# Nanobody substitutions against a Caulobacter polyketide cyclase

The target was a Caulobacter protein annotated as polyketide cyclase / dehydrase and lipid transport.

Target sequence: MILETEIDIAAPPTKVWRTLSEFGAYPRWHPHWEIEGVPVQGARLYIRIGSNPEKRMRVRARVIGMAPGEEVAFRSGPFFARSYEYFRLEPSKRGTLLRHTNEITGLAALQFKFKEEYEKLVRIYDFRLEALAKYVTTSTPLKAVARSRPRTRI

Starting nanobody, numbered sequentially: QVQLVESGGGLVQPGGSLRLSCAASGFTFSDYDMAWFRQAPGKEREGVSWLGRNGSPTTYVDSVKDRFTISRHNANNTVYLQMNMLKPEDTAIYYCAALRYNLDYGLLTVLEYWGQGTQVTVSS

This is the structural model for those sequences.
């Protein structure tokens, strides 16, 4: 199962990349994550997750992609059921096009194929992309234009 | 306390049949997907069959399709694996698992309970 969302951000790619790659600074912009670990290929992470910062739970993850200025990627879940998340950026006319791809594999993929679960995930993913865009543009003259386009086919 | 107890393993000749059982206790059985995994000597643990809560859907690894059948009986908190036409390649420790998946904010977590395993040996 694959979910895709994207946003066109009115900020230079270097600023968007810095925001994505500074794991220690995630609490400044990310609505749900606080990362423990380093932005290095293969690194093991603990990510504290939840909407209430006082009650977050700690989840294991791994950096599976780190191409500076281009991609950061995370893996979670056990060997029989995994979630892969890819954040890829490229220049655009207005600044930066940021794409998020979430691939869910193994036994878990059968559970998340229902339309209601898919739509909930897309809304959460859109919300965090918008939070990133707001953060990187708050000191920039131009505001981000959110272009959230969930992939309608799995 | 959560327990999964497998039974029904043993030694069988090629072409034979076995029925594995897994008795579950200490959790709400109907809320979990049930699965069988196996680990052959010198190999990594692999999924064999998966049965969703409420009896559907089912999935099998290709090497056991049409030979193995997974089922569950929620009233007795038991999952079964009927194994027919057994081959030497099916020799492994078979594990019962109870699984529940959460995808929270992009991160996959699994609440998982495992049995101790039961040996299946297919040999002449």
């Amino acid at each position: 199962m694959i979910l895709e969302t994207e946003i066109d951000i009115a900020a230079p790619p270097t600023k968007v990349w810095r925001t994505l790659s500074e794991f220690g600074a995630y609490p400044r912009w990310h609505p749900h994550w606080e990362i423990e670990g380093v932005p290095v290929q293969g690194a093991r992470l603990y990510i504290r997750i939840g909407s209430n910062p006082e009650k977050r739970m700690r989840v294991r993850a791994r950096v599976i992609g780190m191409a500076p200025g281009e991609e950061v990627a995370f893996r979670s879940g056990p060997f029989f059921a995994r979630s892969y998340e890819y954040f890829r950026l490229e220049p655009s006319k207005r600044g930066t096009l940021l794409r998020h791809t979430n691939e869910i594999t193994g036994l878990a993929a059968l559970q998340f194929k229902f339309k209601e679960e898919y739509e909930k995930l897309v809304r959460i993913y859109d919300f965090r992309l918008e939070a990133l865009a707001k953060y990187v543009t708050t000191s920039t003259p131009l505001k981000a234009v959110a272009r959230s386009r969930p992939r309608t086919r799995i | 306390q959560v327990q999964l107890v497998e039974s029904g393993g043993g030694l069988v000749q090629p072409g034979g049949s076995l029925r594995l059982s897994c008795a579950a206790s200490g959790f709400t059985f109907s809320d979990y997907d049930m699965a069988w995994f196996r680990q052959a000597p010198g190999k990594e643990r692999e999924g064999v069959s998966w049965l969703g809560r409420n009896g559907s859907p089912t999935t099998y690894v290709d090497s056991v399709k049409d030979r193995f059948t997974i089922s569950r009986h929620n009233a007795n908190n038991t999952v079964y694996l009927q194994m027919n036409m057994l081959k030497p390649e099916d020799t492994a420790i078979y594990y019962c698992a109870a699984l529940r998946y959460n995808l929270d904010y992009g991160l996959l977590t699994v609440l998982e309970y495992w049995g101790q395993g039961t040996q299946v040996t297919v040999s002449s």

All structures were computed models of the binder with its target, and all outcomes were predictions from them, not measurements.

## Trial 1: L99I and L107M

Together, the CDR3 substitutions L99I and L107M left the ranking about the same. Isoleucine kept the leucine's contact with target F80. Methionine still met target W33 and I47 but lost V59 and S76. Both replacements were hydrophobic, which may explain the tolerance. The starting sequence remained the working design.

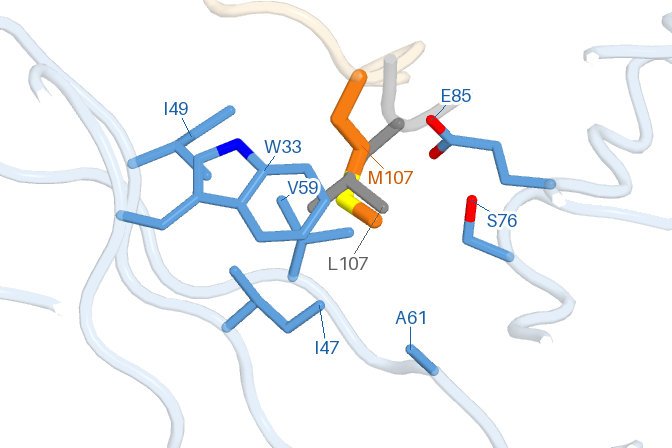
L107M near target W33, I47, V59 and S76, with the old side chain gray, the new one orange and target residues blue. Each close-up shows one of several predicted models, with close polar atoms joined by dashes; some don't hold up in repeat predictions, and the text doesn't count them.

## Trial 2: L108P

L108P in CDR3 ranked lower and was dropped. The leucine had touched target G77, A81, R82 and A108, and its backbone had hydrogen-bonded to S76. Proline restricts the backbone and lacks an amide hydrogen, so it may have disturbed this arrangement, but the modeled pose was too uncertain to tell.

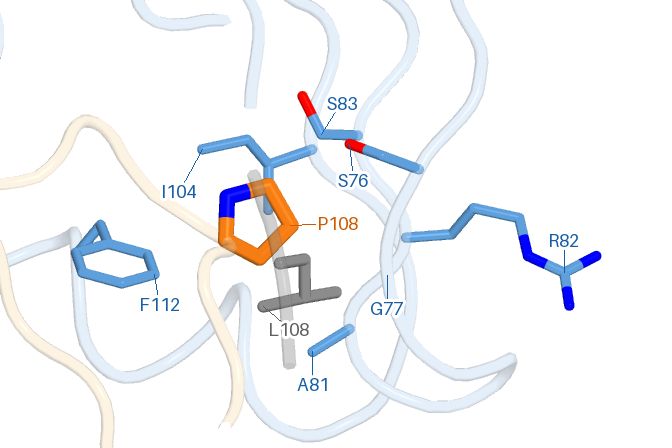
L108P with target S76, G77, A81 and R82.

## Trial 3: Y101I

Y101I in CDR3 was predicted to stabilize the complex and entered the working design. Isoleucine kept the tyrosine's contacts with target L107 and A108, giving up A81, F112 and a backbone hydrogen bond to Q111. Elsewhere, the backbone of binder G106 bonded to target Y125, and binder E112 reached target P78. A compact hydrophobic side chain may have let the loop settle better.

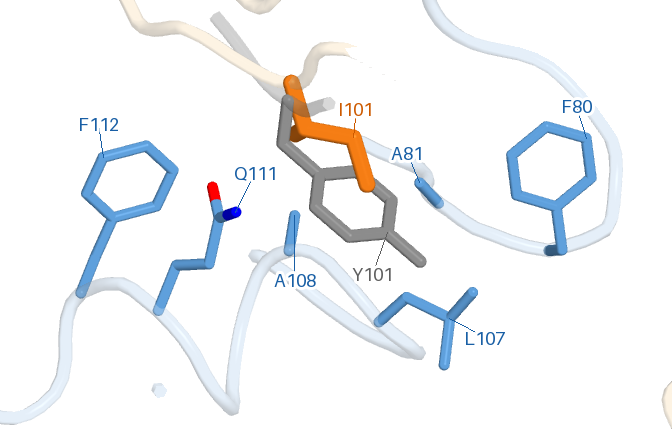
Y101I beside target A81, L107, A108, Q111 and F112.

## Trial 4: L108R

With L108R, the binder was far less likely to bind, by the model. Leucine had rested against target R82, S83 and A108. In a shifted pose, arginine met target W33, hydrogen-bonded to S76 and formed a salt bridge with E85, but also approached the like-charged R128. Binder I101 lost its hydrophobic partners. The new polar bonds apparently could not repay the disruption, and leucine stayed.

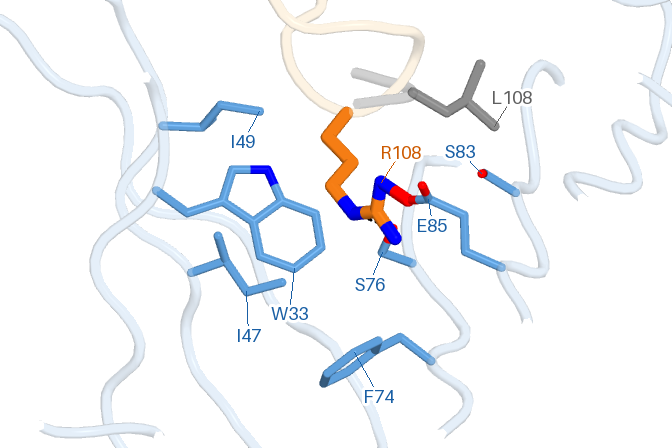
L108R with target W33, S76, S83 and E85.

## Trial 5: L99V and E112S

Pairing L99V and E112S in CDR3 had essentially no predicted effect. Valine preserved the contact with target F80, whereas serine only grazed F80 and lost the glutamate's contact with P78. Shorter side chains seemed acceptable here, but neither was kept.

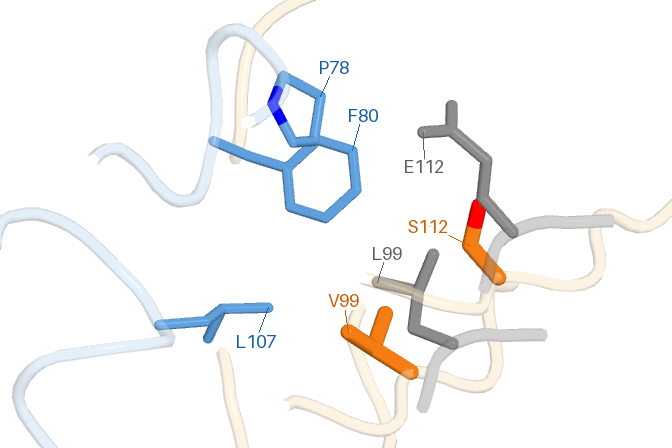
L99V and E112S near target P78 and F80.

## Trial 6: I101T

I101T was expected to hurt badly and was discarded. Threonine hydrogen-bonded to target Q111 but lost the isoleucine's contacts with target L107 and A108, and binder W50 parted from target L110. Since both side chains are beta-branched, the loss suggested that this helical patch needed nonpolar surface more than a hydrogen bond.

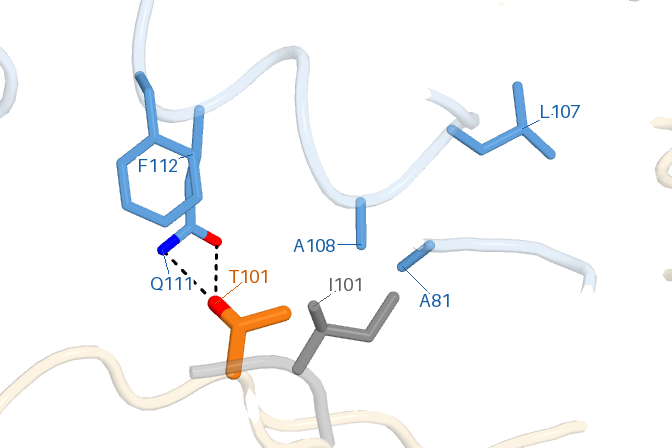
I101T beside target L107, A108 and Q111.

## Trial 7: L108F

The predicted effect of L108F was negative, so the working design stood. Phenylalanine kept target R82 and S83, lost A108, reached G77, A81, I104 and F112, and made a backbone hydrogen bond to S76. However, binder W50 lost target L110, binder I101 lost target L107, and the bond from binder G106 moved from target Y125 to S83. The ring may have made room for itself at its neighbors' expense.

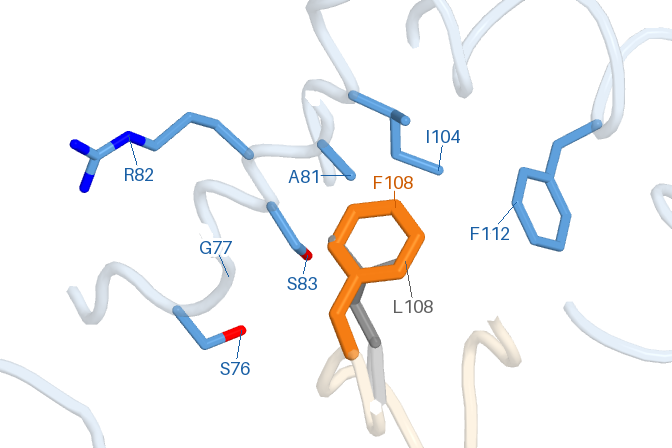
L108F among target S76, A81, R82, S83, I104 and F112.

## Trial 8: N54S

N54S in CDR2 ranked higher and joined the working design. Neither asparagine nor serine touched the target consistently, so the contacts did not explain the gain.

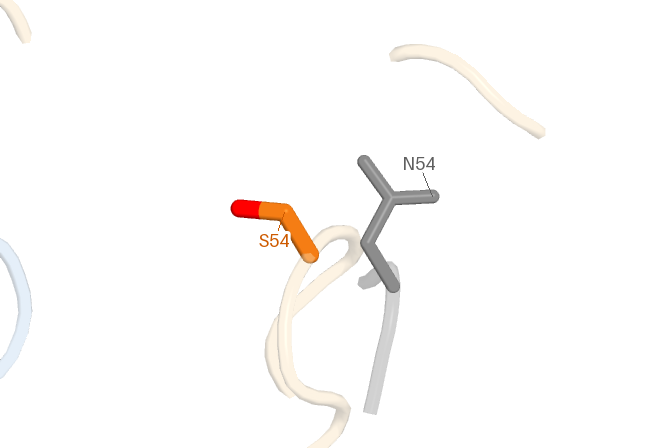
N54S, with no target residue close enough to be drawn.

## Trial 9: L103P

L103P in CDR3 was predicted to destabilize the complex severely and was not kept. Proline retained the leucine's contacts with target F112 and L121 but missed I104. Binder I101 also lost target L107 and A108, and binder L107 lost target V59. A short, rigid residue probably underfilled this hydrophobic site and distorted the loop.

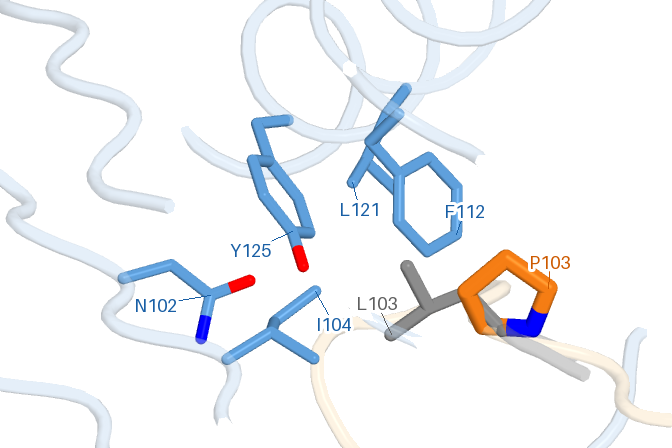
L103P with target I104, F112 and L121.

## Trial 10: L103D

L103D ranked far lower, and leucine stayed. The pose shifted, with aspartate keeping target L121 but leaving I104 and F112. It formed a salt bridge with target K120 while sitting near the like-charged E117, and binder I101 again lost its hydrophobic partners. A charge seemed poorly suited to the space the leucine had filled.

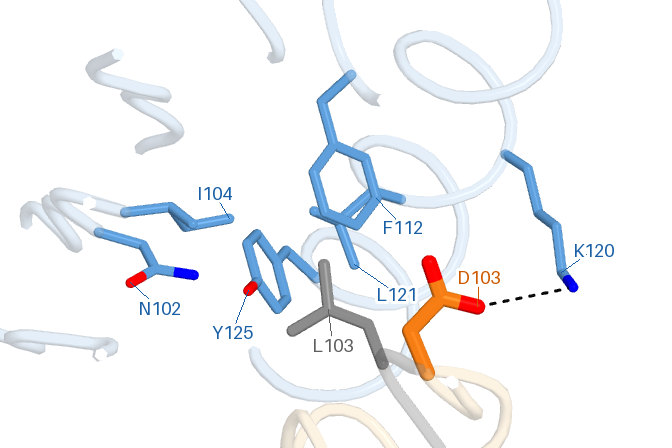
L103D with target I104, F112, K120 and L121.

## Trial 11: L108H

By the model, L108H made binding much less likely, and it was set aside. Histidine abandoned target R82, S83 and A108 to touch I49 and hydrogen-bond with S76. As the pose shifted, binder I101 lost target L107 and A108, and binder Y105 lost target H32. As with arginine, a polar side chain appeared to draw the loop out of place.

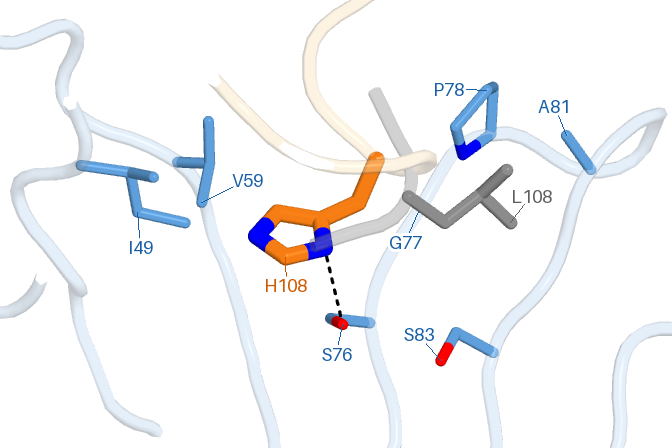
L108H near target I49, S76 and S83.

## Trial 12: D104F and G106F

The combination of D104F and G106F in CDR3 had a strongly negative predicted effect and was dropped. Binder F104 lay against target M57, which aspartate had only brushed. Binder F106 replaced the glycine's backbone bond to target Y125 with one to S83, and its ring met E85, N102, L121, I124, Y125 and R128. Crowding where there had been no side chain was plausible, although the substitutions could not be judged separately.

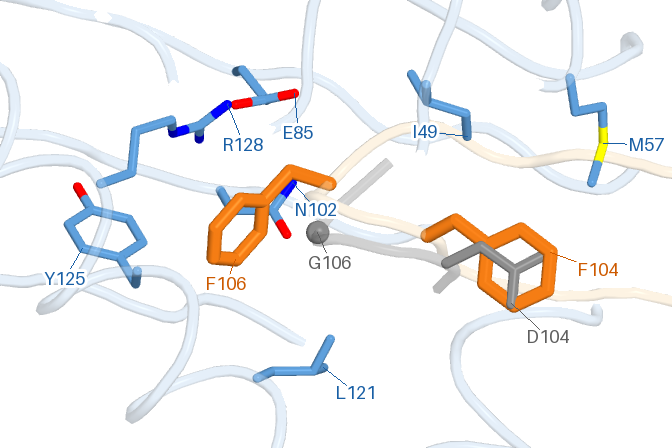
D104F and G106F with target M57, E85, L121, Y125 and R128.

## Trial 13: D33L and G106A

D33L in CDR1 together with G106A was expected to hurt greatly, so neither was retained. Binder position 33 merely traded a faint contact with target Q111 for one with target L107. Alanine touched target Y125 but lost the glycine's backbone bond to it. This again hinted that the loop needed glycine, though D33L may have contributed.

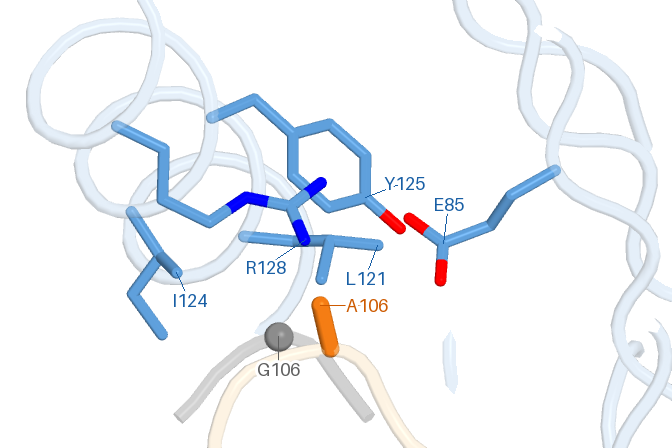
G106A near target L121, I124 and Y125.

## Trial 14: L107V

L107V ranked below the working design and was discarded. Valine kept the leucine's contacts with target W33, I49 and V59 but fell short of I47. Methionine had reached I47 in the neutral pair of trial 1, suggesting that this site favored a longer hydrophobic side chain.

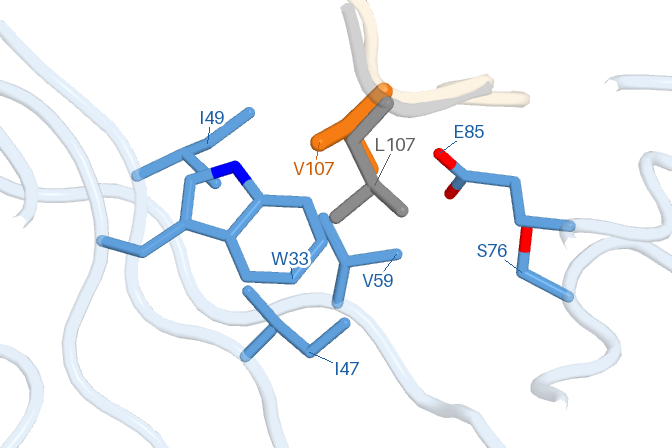
L107V against target W33, I47, I49 and V59.

## Trial 15: L103F and T109V

L103F with T109V, both in CDR3, was predicted to stabilize the complex, and the pair entered the working design. Phenylalanine kept target I104, F112 and L121 and added S83. Valine met target M57 as threonine had, with a methyl replacing the hydroxyl. The backbone of binder Y105 also regained a hydrogen bond to target W33. Fuller nonpolar packing was a likely cause, but neither substitution could be credited alone.

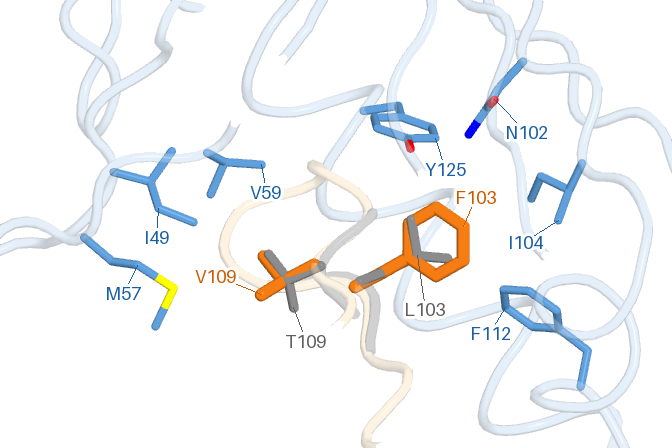
L103F and T109V with target M57, I104 and F112.

## Trial 16: G52P

For G52P in CDR2, the predicted effect was sharply negative, and glycine stayed. It had made no lasting target contact, while proline only skimmed target Q111, and binder E112 lost target P78. These small changes hardly explained the drop, though proline may have strained CDR2.

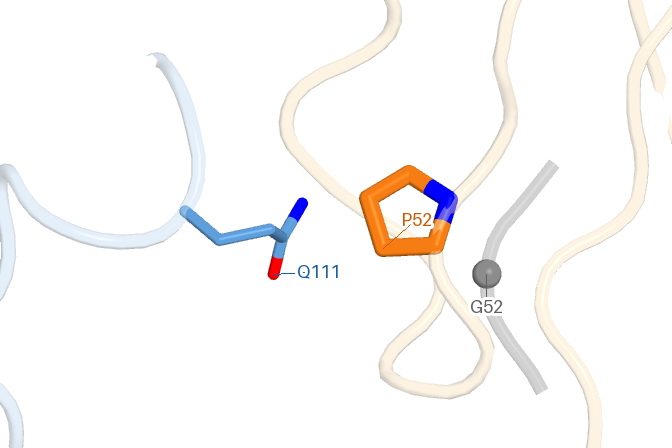
G52P near target Q111.

## Trial 17: D104V and L108N

Combined, D104V and L108N ranked lower and were not kept. Valine made fuller contact with target I49 than aspartate had, while binder Y105 lost that contact. Asparagine kept target S83 and hydrogen-bonded to the backbone of A81, but lost R82 and A108. The result fitted the earlier preference for leucine at binder position 108, although D104V could have shared the cost.

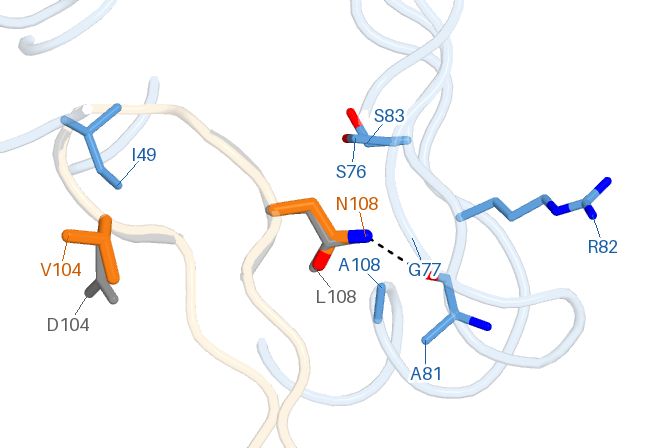
D104V and L108N with target I49, A81, R82, S83 and A108.

## The best design

The design from trial 15 was the best overall, carrying N54S, Y101I, L103F and T109V. It ranked far higher than the start, and its interface was predicted with confidence.

Final sequence: QVQLVESGGGLVQPGGSLRLSCAASGFTFSDYDMAWFRQAPGKEREGVSWLGRSGSPTTYVDSVKDRFTISRHNANNTVYLQMNMLKPEDTAIYYCAALRINFDYGLLVVLEYWGQGTQVTVSS

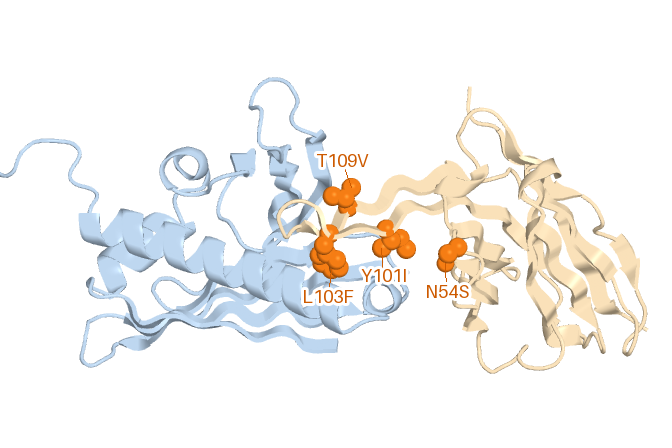
The final complex, with the target pale blue, the binder pale orange and side chains that differ from the start as orange spheres.

## What the target wants from a binder

The predictions favored a largely hydrophobic CDR3. Binder position 101 did best with isoleucine against target L107 and A108. Position 103 suited leucine or phenylalanine among target I104, F112 and L121. Binder 107 needed leucine's reach toward target W33 and I47, and binder 108 preferred leucine beside target R82, S83 and A108 to every replacement tried. Glycine seemed the safest choice at binder 106, next to target Y125.

Around this core, binder Y105 met target H32, I49 and G50, binder V109 met target M57, and binder W50 met target L107 and L110. Binder F37, R45, L99, V110, E112 and W114 covered the target's P78–F80 loop. Of these, only 99 and 112 were varied, and both appeared tolerant. Serine was favored at binder 54 without an evident contact.

The predictions argued against proline at binder 52, 103 or 108, and against polar or charged side chains at 101, 103 or 108, even when these made new hydrogen bonds or salt bridges. Added bulk helped only selectively: a wider spread of contacts was no advantage when neighboring residues lost theirs.